A surface that mixes exposed hydrocarbon, charged side chains and open backbone poses a chemical problem: a binder must cover the greasy parts without stranding polar groups away from water. Our site, on 50S ribosomal protein L14e from Nitrososphaerota, presents this mixture across strands and loops. The binder is a nanobody, and residues are numbered sequentially along each chain, not by an antibody scheme.

Target: MAEVGRIVVKVAGRDAGLKGVVVNVVGGNRVLVTGPPSLTGLRRRAVNILHILPTQYKIEVKRDASDAEVVKALEESGLIDYMKRRAEISRW

Starting binder: QLQLVESGGGLVQAGGSMRLSCAASRNIARVVIGWHRQAPGKQRELVAKIFPEFTDYADSVKGRFTISRDNTKNTVYLQMNSLKVEDTAVYYCAAMRRSGDFAYWGQGTQVTVSS

Structure prediction before any mutation:
Amino acid sequence: MAEVGRIVVKVAGRDAGLKGVVVNVVGGNRVLVTGPPSLTGLRRRAVNILHILPTQYKIEVKRDASDAEVVKALEESGLIDYMKRRAEISRW
Amino acid sequence: QLQLVESGGGLVQAGGSMRLSCAASRNIARVVIGWHRQAPGKQRELVAKIFPEFTDYADSVKGRFTISRDNTKNTVYLQMNSLKVEDTAVYYCAAMRRSGDFAYWGQGTQVTVSS
């Protein structure tokens, strides 16, 4: 589910396989996601929910949490190494 | 070129179950596969998508449908339980391209749910 704090995997574009955290629901079929870029390479931006897959993991962050706040929450949850692992996605 | 072939559709009474299969001509272990459906007069809609350990579902089917895969058979499944008349549609599988668009559509398999 695409909710604030959900860890997701990008499945399309140059960022395919990179993980991010949902920090806002921006209406329609879009959510705001950050890696943050310093951690996973994924810049903060709105993405179409069709181009992400939710993971089992959710962290406690406020709506529109800063990248620093997201990193701190990931550290507290023990998920830093998990976030760094890029999924291998092949596409035709 | 990747080819996807759907099978397993047919007629089923409301409340029943049915499993659809999507067989791939090439390895799909690292490919996002989506099941889609199109009812008469409606736009095609994504029902579920899968990558190895990740799944996602349309709200209308959550709790009733399960997408899964068998890598040894290069096959993705859609298990449909508690079927409703509104689930009547042609069901298609497709693979996600790098762009994020679904492609490589098969001819589809008809699912008809009678009351």

All structures and binding outcomes here are computed, not measured. Each step mutates the running best, which at first is the starting binder.

## Step 1: Phe51Leu, Phe54Tyr, Ser99Asn

Were the binder to take on Phe51Leu, Phe54Tyr and Ser99Asn, the predicted result would be improved binding. In CDR2, position 51 still rests against target Leu53 and Ile89, and position 54 against target Val9, Leu53 and Thr55. Position 99 in CDR3 still grazes target Ala12 and His51. These unchanged contacts do not reveal which mutation helps. All three are carried forward.

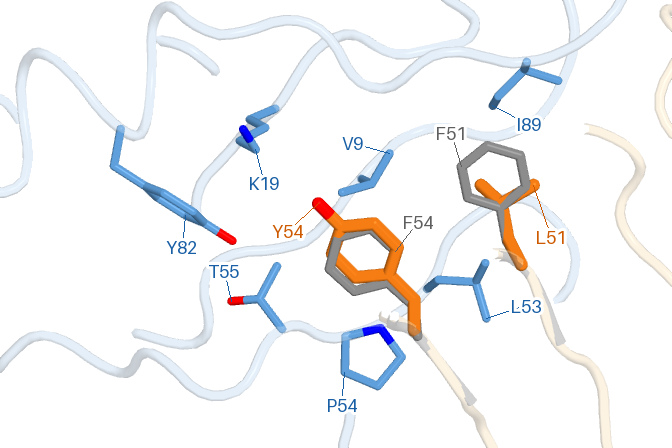
Phe54Tyr and Phe51Leu, old side chains gray and new ones orange, with target residues including Val9, Leu53 and Ile89 in blue. These views use one predicted model apiece and draw its polar contacts as dashes; the text follows the consensus of the predictions, so the two can differ.

## Step 2: Val31Asn, Tyr54Met, Arg97Lys

Once Val31Asn, Tyr54Met and Arg97Lys are made, the modelled interaction is severely undermined. Position 31 in CDR1 keeps its contact with target Trp92, while position 97 in CDR3 loses a faint one. Met54 holds target Val9 and Leu53 but gives up Thr55. Losing the ring may matter, but the three effects cannot be separated. None is kept.

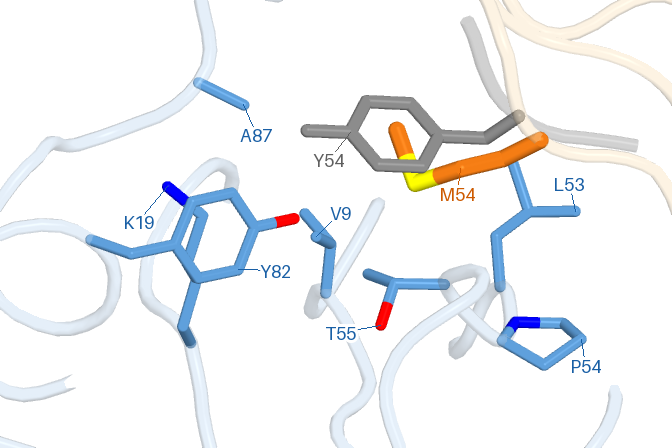
Tyr54Met with target Val9, Leu53 and Thr55.

## Step 3: Arg30Leu

The computed verdict on Arg30Leu is essentially unchanged binding. This CDR1 position loses its salt bridge to target Glu88, yet still lies along Glu88, Ile89 and Ser90 and keeps its backbone hydrogen bond to Ser90. The charge therefore seems dispensable, though Arg30 stays.

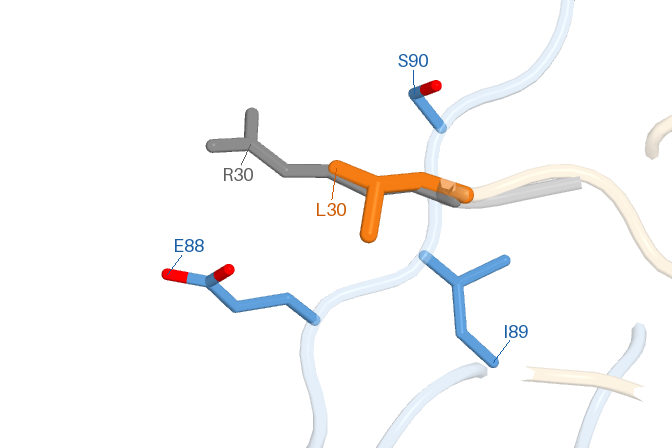
Arg30Leu with target Glu88, Ile89 and Ser90.

## Step 4: Asp56Phe

Were the binder to adopt Asp56Phe, we would expect weaker binding. Both side chains at this CDR2 position meet target Pro54. Binder Lys49 gains a hydrogen bond to the backbone of target Leu50, and binder Tyr54 reaches target Ala87, so the contacts do not explain the loss. Asp56 remains.

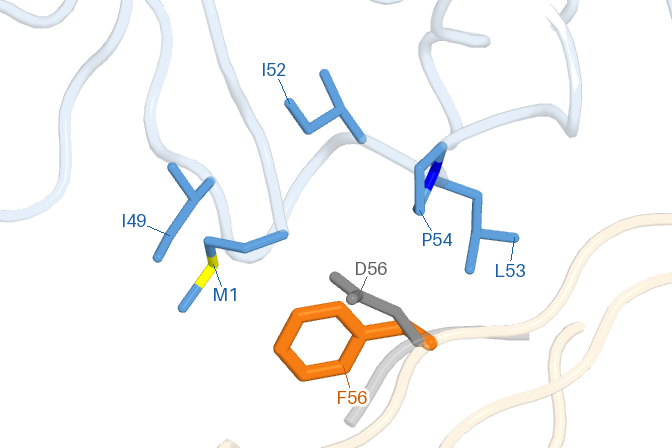
Asp56Phe with target Met1, Leu53 and Pro54.

## Step 5: Tyr104Phe

Once Tyr104Phe is made, the predicted interaction is about that of the running best. This CDR3 ring goes from brushing target Trp92 to lying against it, and binder Arg98 gains a backbone hydrogen bond to the same residue. The hydroxyl appears unnecessary, but the added contacts bring no clear benefit. Tyr104 is retained.

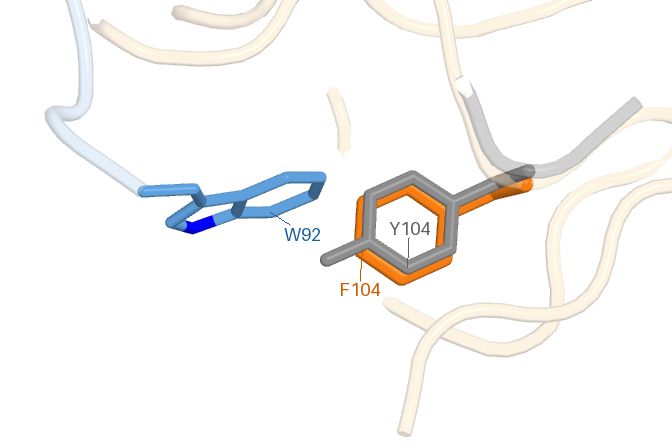
Tyr104Phe with target Trp92.

## Step 6: Tyr54Phe

The verdict on Tyr54Phe is little change in predicted binding. Either ring covers target Val9, Leu53 and Thr55. This reversal suggests that the hydroxyl contributes little to the gain in step 1. The running best keeps Tyr54.

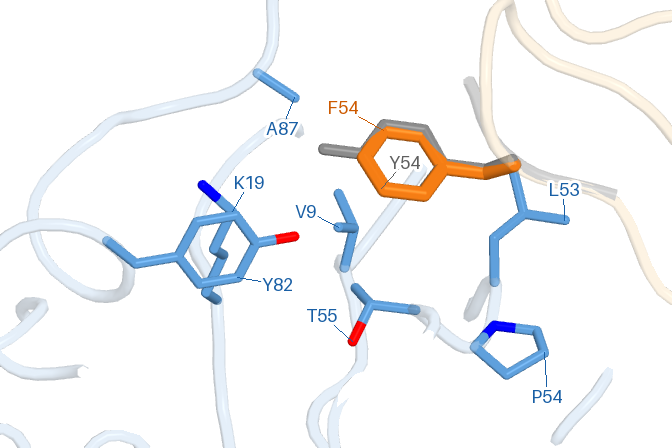
Tyr54Phe with target Val9, Leu53 and Thr55.

## Step 7: Leu51Ile

Were the binder to take on Leu51Ile, the result would be a large predicted loss of binding. Both isomers contact target Leu53 and Ile89, so the partners alone offer no explanation. Isoleucine branches closer to the backbone, and we can infer that shape matters here beyond hydrophobicity. Leu51 stays.

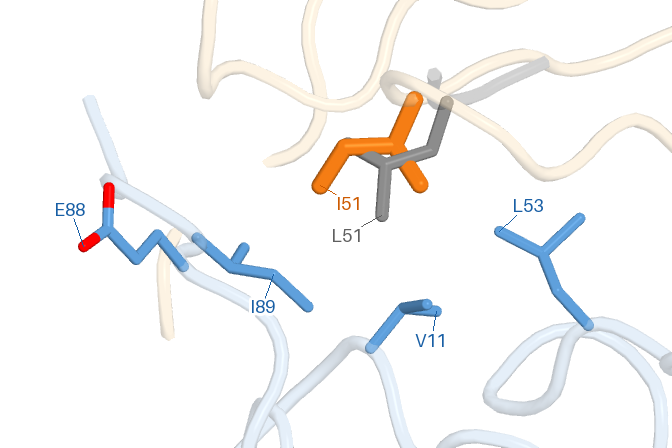
Leu51Ile with target Val11, Leu53 and Ile89.

## Step 8: Arg30Gly, Tyr57Glu, Arg97Gly

Once Arg30Gly, Tyr57Glu and Arg97Gly are made, the computed interaction is greatly weakened. Gly30 keeps the backbone bond to target Ser90 but loses the packing along Glu88, Ile89 and Ser90. Position 57 in CDR2 has no stable target contact either way, position 97 still skims target Trp92, and binder Tyr54 gains target Ala87. Lost packing or floppier loops could be responsible, as could the new charge. The set is dropped.

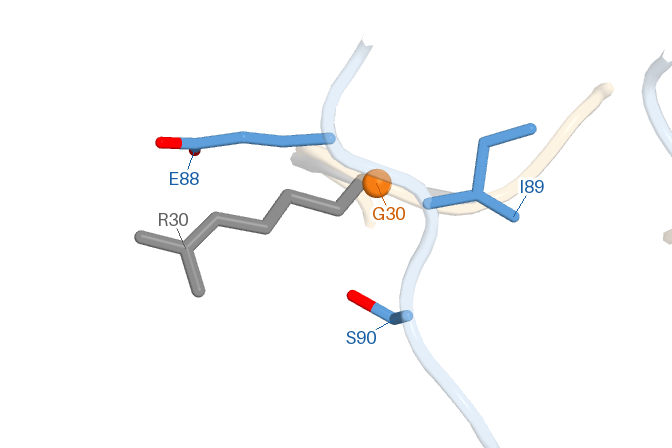
Arg30Gly with target Glu88, Ile89 and Ser90.

## Step 9: Thr55Leu, Asp56Met, Tyr104Val

The modelled verdict on Thr55Leu, Asp56Met and Tyr104Val is reduced binding. Binder position 55 still only grazes target Leu53 and Pro54. Met56 adds target Met1 to its Pro54 contact, and binder Lys49 gains a hydrogen bond to the backbone of target Leu50. However, Val104 falls short of target Trp92, and binder Met96 loses its packing against target Val11. These losses plausibly outweigh the gains, and nothing is carried forward.

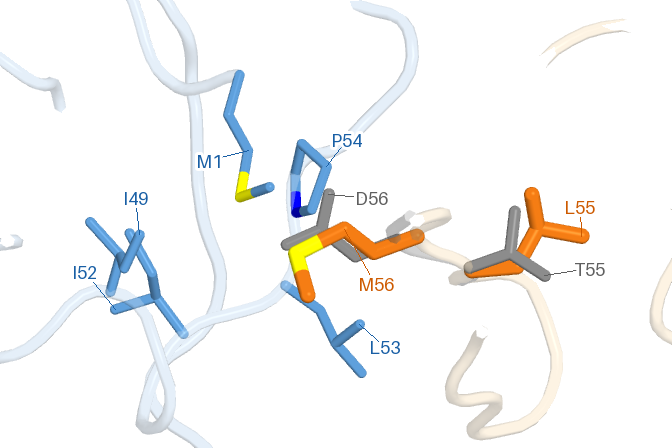
Asp56Met and Thr55Leu with target Met1, Leu53 and Pro54.

## Step 10: Tyr54Phe, Arg97Leu, Tyr104Gly

Were the binder to acquire Tyr54Phe, Arg97Leu and Tyr104Gly, predicted binding would fall sharply. Phe54 keeps the same partners, and Leu97 still brushes target Trp92, but Gly104 loses that light touch. Since Tyr54Phe alone is neutral, suspicion falls on the two CDR3 mutations, which may disturb the loop's shape. None is kept.

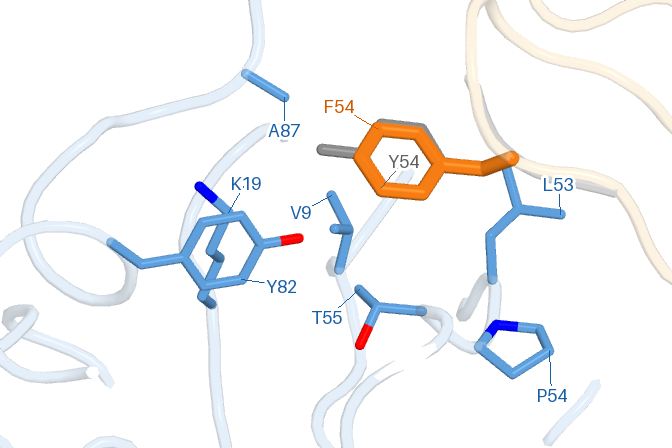
Tyr54Phe with target Val9, Leu53 and Thr55.

## Step 11: Met96Val

Once Met96Val is made, the predicted interaction is badly undermined. In CDR3, methionine presses against target Val11, whereas valine only skims Val11, Ala12 and Trp92. The shorter, branched side chain probably lacks the reach to cover this hydrophobic spot. Met96 remains.

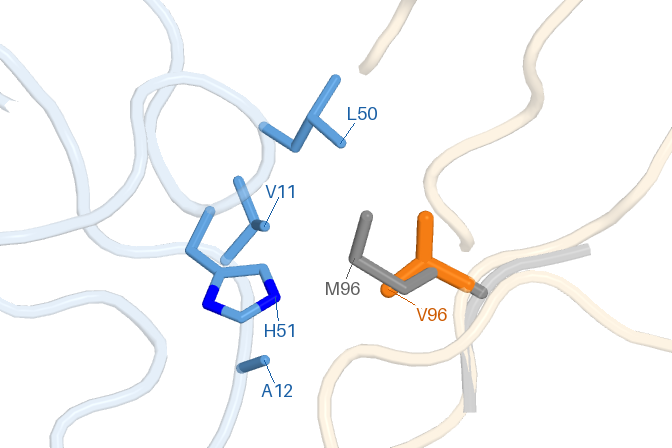
Met96Val with target Val11 and Ala12.

## Step 12: Arg98Tyr

The computed verdict on Arg98Tyr is roughly unchanged binding. Arg98 in CDR3 makes a backbone hydrogen bond with target Gly13 but sits near another positive charge, target Arg91. Tyrosine keeps that bond, lies against target Gly13, Arg14 and Arg91, and adds hydrogen bonds to Arg91 and the backbones of Arg14 and Trp92. Perhaps the new bonds merely repay the cost of displacing water. Arg98 stays.

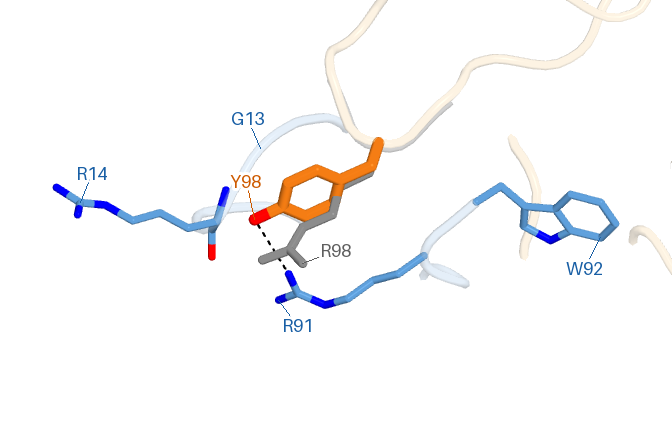
Arg98Tyr with target Gly13, Arg14, Arg91 and Trp92.

## Step 13: Leu51Phe

Were the binder to take on Leu51Phe, we would expect much weaker binding. The ring meets target Leu53 and Ile89 just as leucine does, but presumably fits less well. Together with step 6, this points to Leu51 as the likely source of the gain in step 1. Leucine is retained.

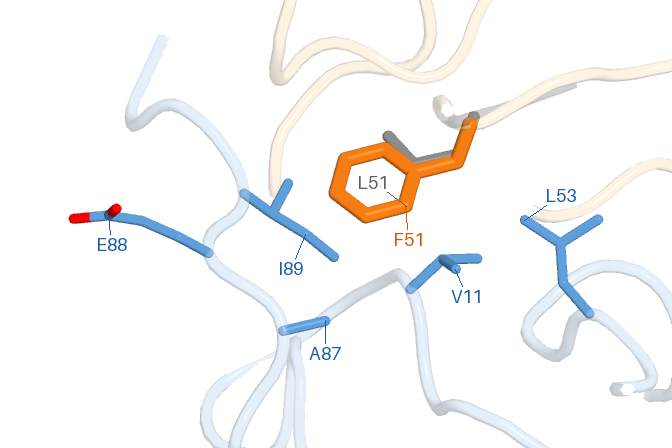
Leu51Phe with target Val11, Leu53 and Ile89.

## Step 14: Val31Gln

Once Val31Gln is made, the modelled interaction is broadly preserved. Glutamine keeps valine's contact with target Trp92 and adds a hydrogen bond to target Ser90, which may be worth little more than a bond to water. Val31 remains.

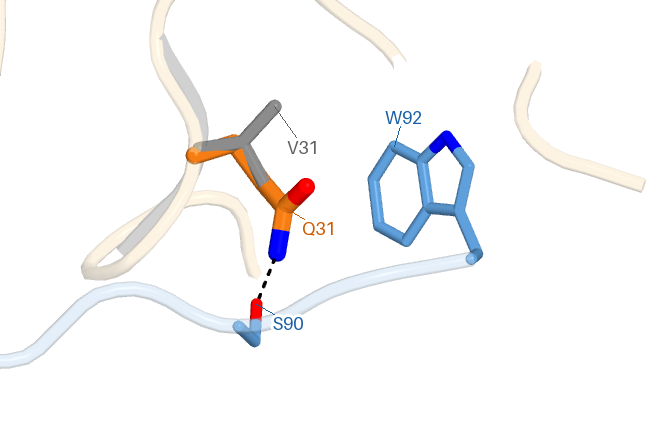
Val31Gln with target Ser90 and Trp92.

## Step 15: Arg30His

The verdict on Arg30His is about the same predicted binding. Like leucine, histidine gives up the salt bridge but keeps the packing along target Glu88, Ile89 and Ser90 and the backbone bond to Ser90. Covering this loop seems to matter more than pairing charges. Arg30 stays.

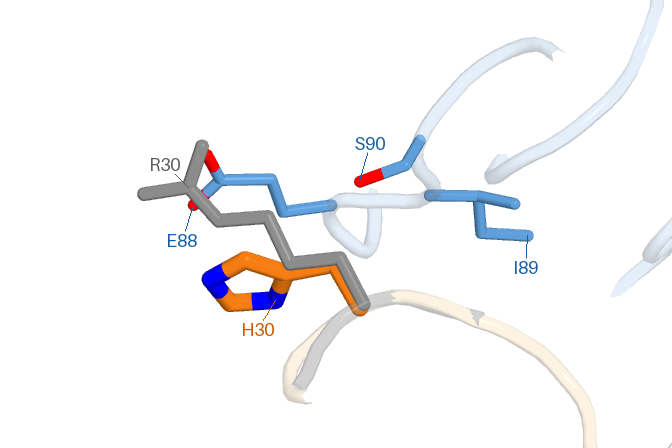
Arg30His with target Glu88, Ile89 and Ser90.

## Step 16: Pro52Leu

Were the binder to adopt Pro52Leu, the result would be a large predicted improvement in binding. Pro52 in CDR2 makes no lasting target contact, and leucine only brushes target Ala87 and Glu88, which hardly explains the gain. Proline restricts the backbone, so replacing it may let neighbouring Leu51 and Tyr54 settle better. Leu52 joins the running best.

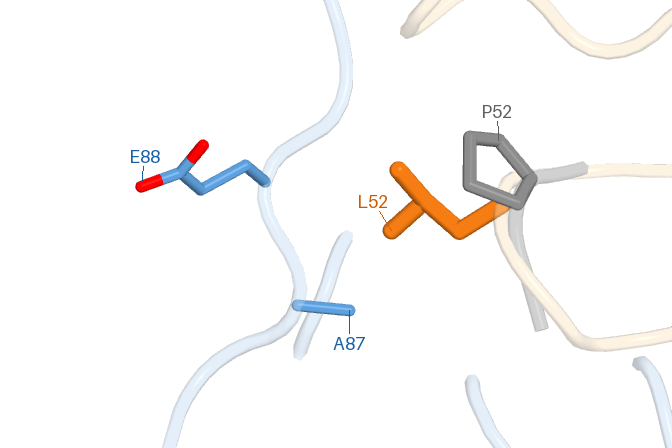
Pro52Leu with target Ala87 and Glu88.

## What this target asks of a binder

The overall best carries Phe51Leu, Pro52Leu, Phe54Tyr and Ser99Asn. It is predicted to bind far better than the start, through a confidently modelled interface.

Final binder: QLQLVESGGGLVQAGGSMRLSCAASRNIARVVIGWHRQAPGKQRELVAKILLEYTDYADSVKGRFTISRDNTKNTVYLQMNSLKVEDTAVYYCAAMRRNGDFAYWGQGTQVTVSS

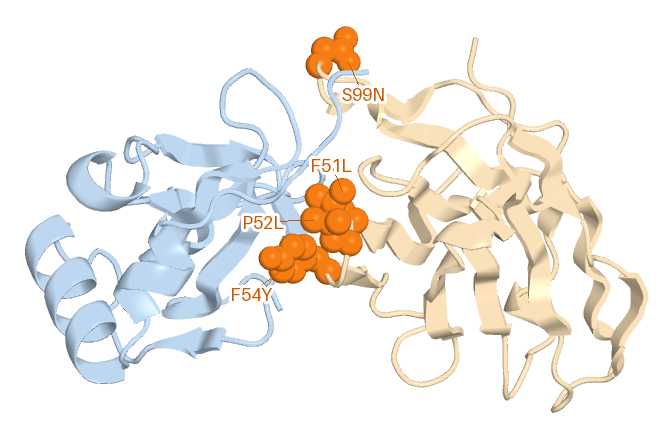
The final complex, with the target pale blue, the binder pale orange and the side chains that differ from the start as orange spheres.

The predictions favor well-fitted hydrophobic side chains over target Val9, Val11, Leu53 and Ile89: leucine at binder position 51, methionine at 96, and tyrosine or phenylalanine at 54. Beside them, position 52 does far better with leucine than with proline.

Around this patch, binder Lys49 hydrogen-bonds to the backbone of target Ile52, while the backbones of binder residues 30, 98 and 100 bond to target loops. Binder Leu2, Arg26 and Tyr104 gather around target Trp92. Leucine or histidine at 30, glutamine at 31, tyrosine at 98 and phenylalanine at 104 are each tolerated without predicted gain.

The predictions disfavor isoleucine or phenylalanine at 51, valine at 96 and phenylalanine at 56. Glycine at 30, losing the ring at 54 or 104, and replacing Arg97 also call for caution, although that evidence comes only from combined mutations.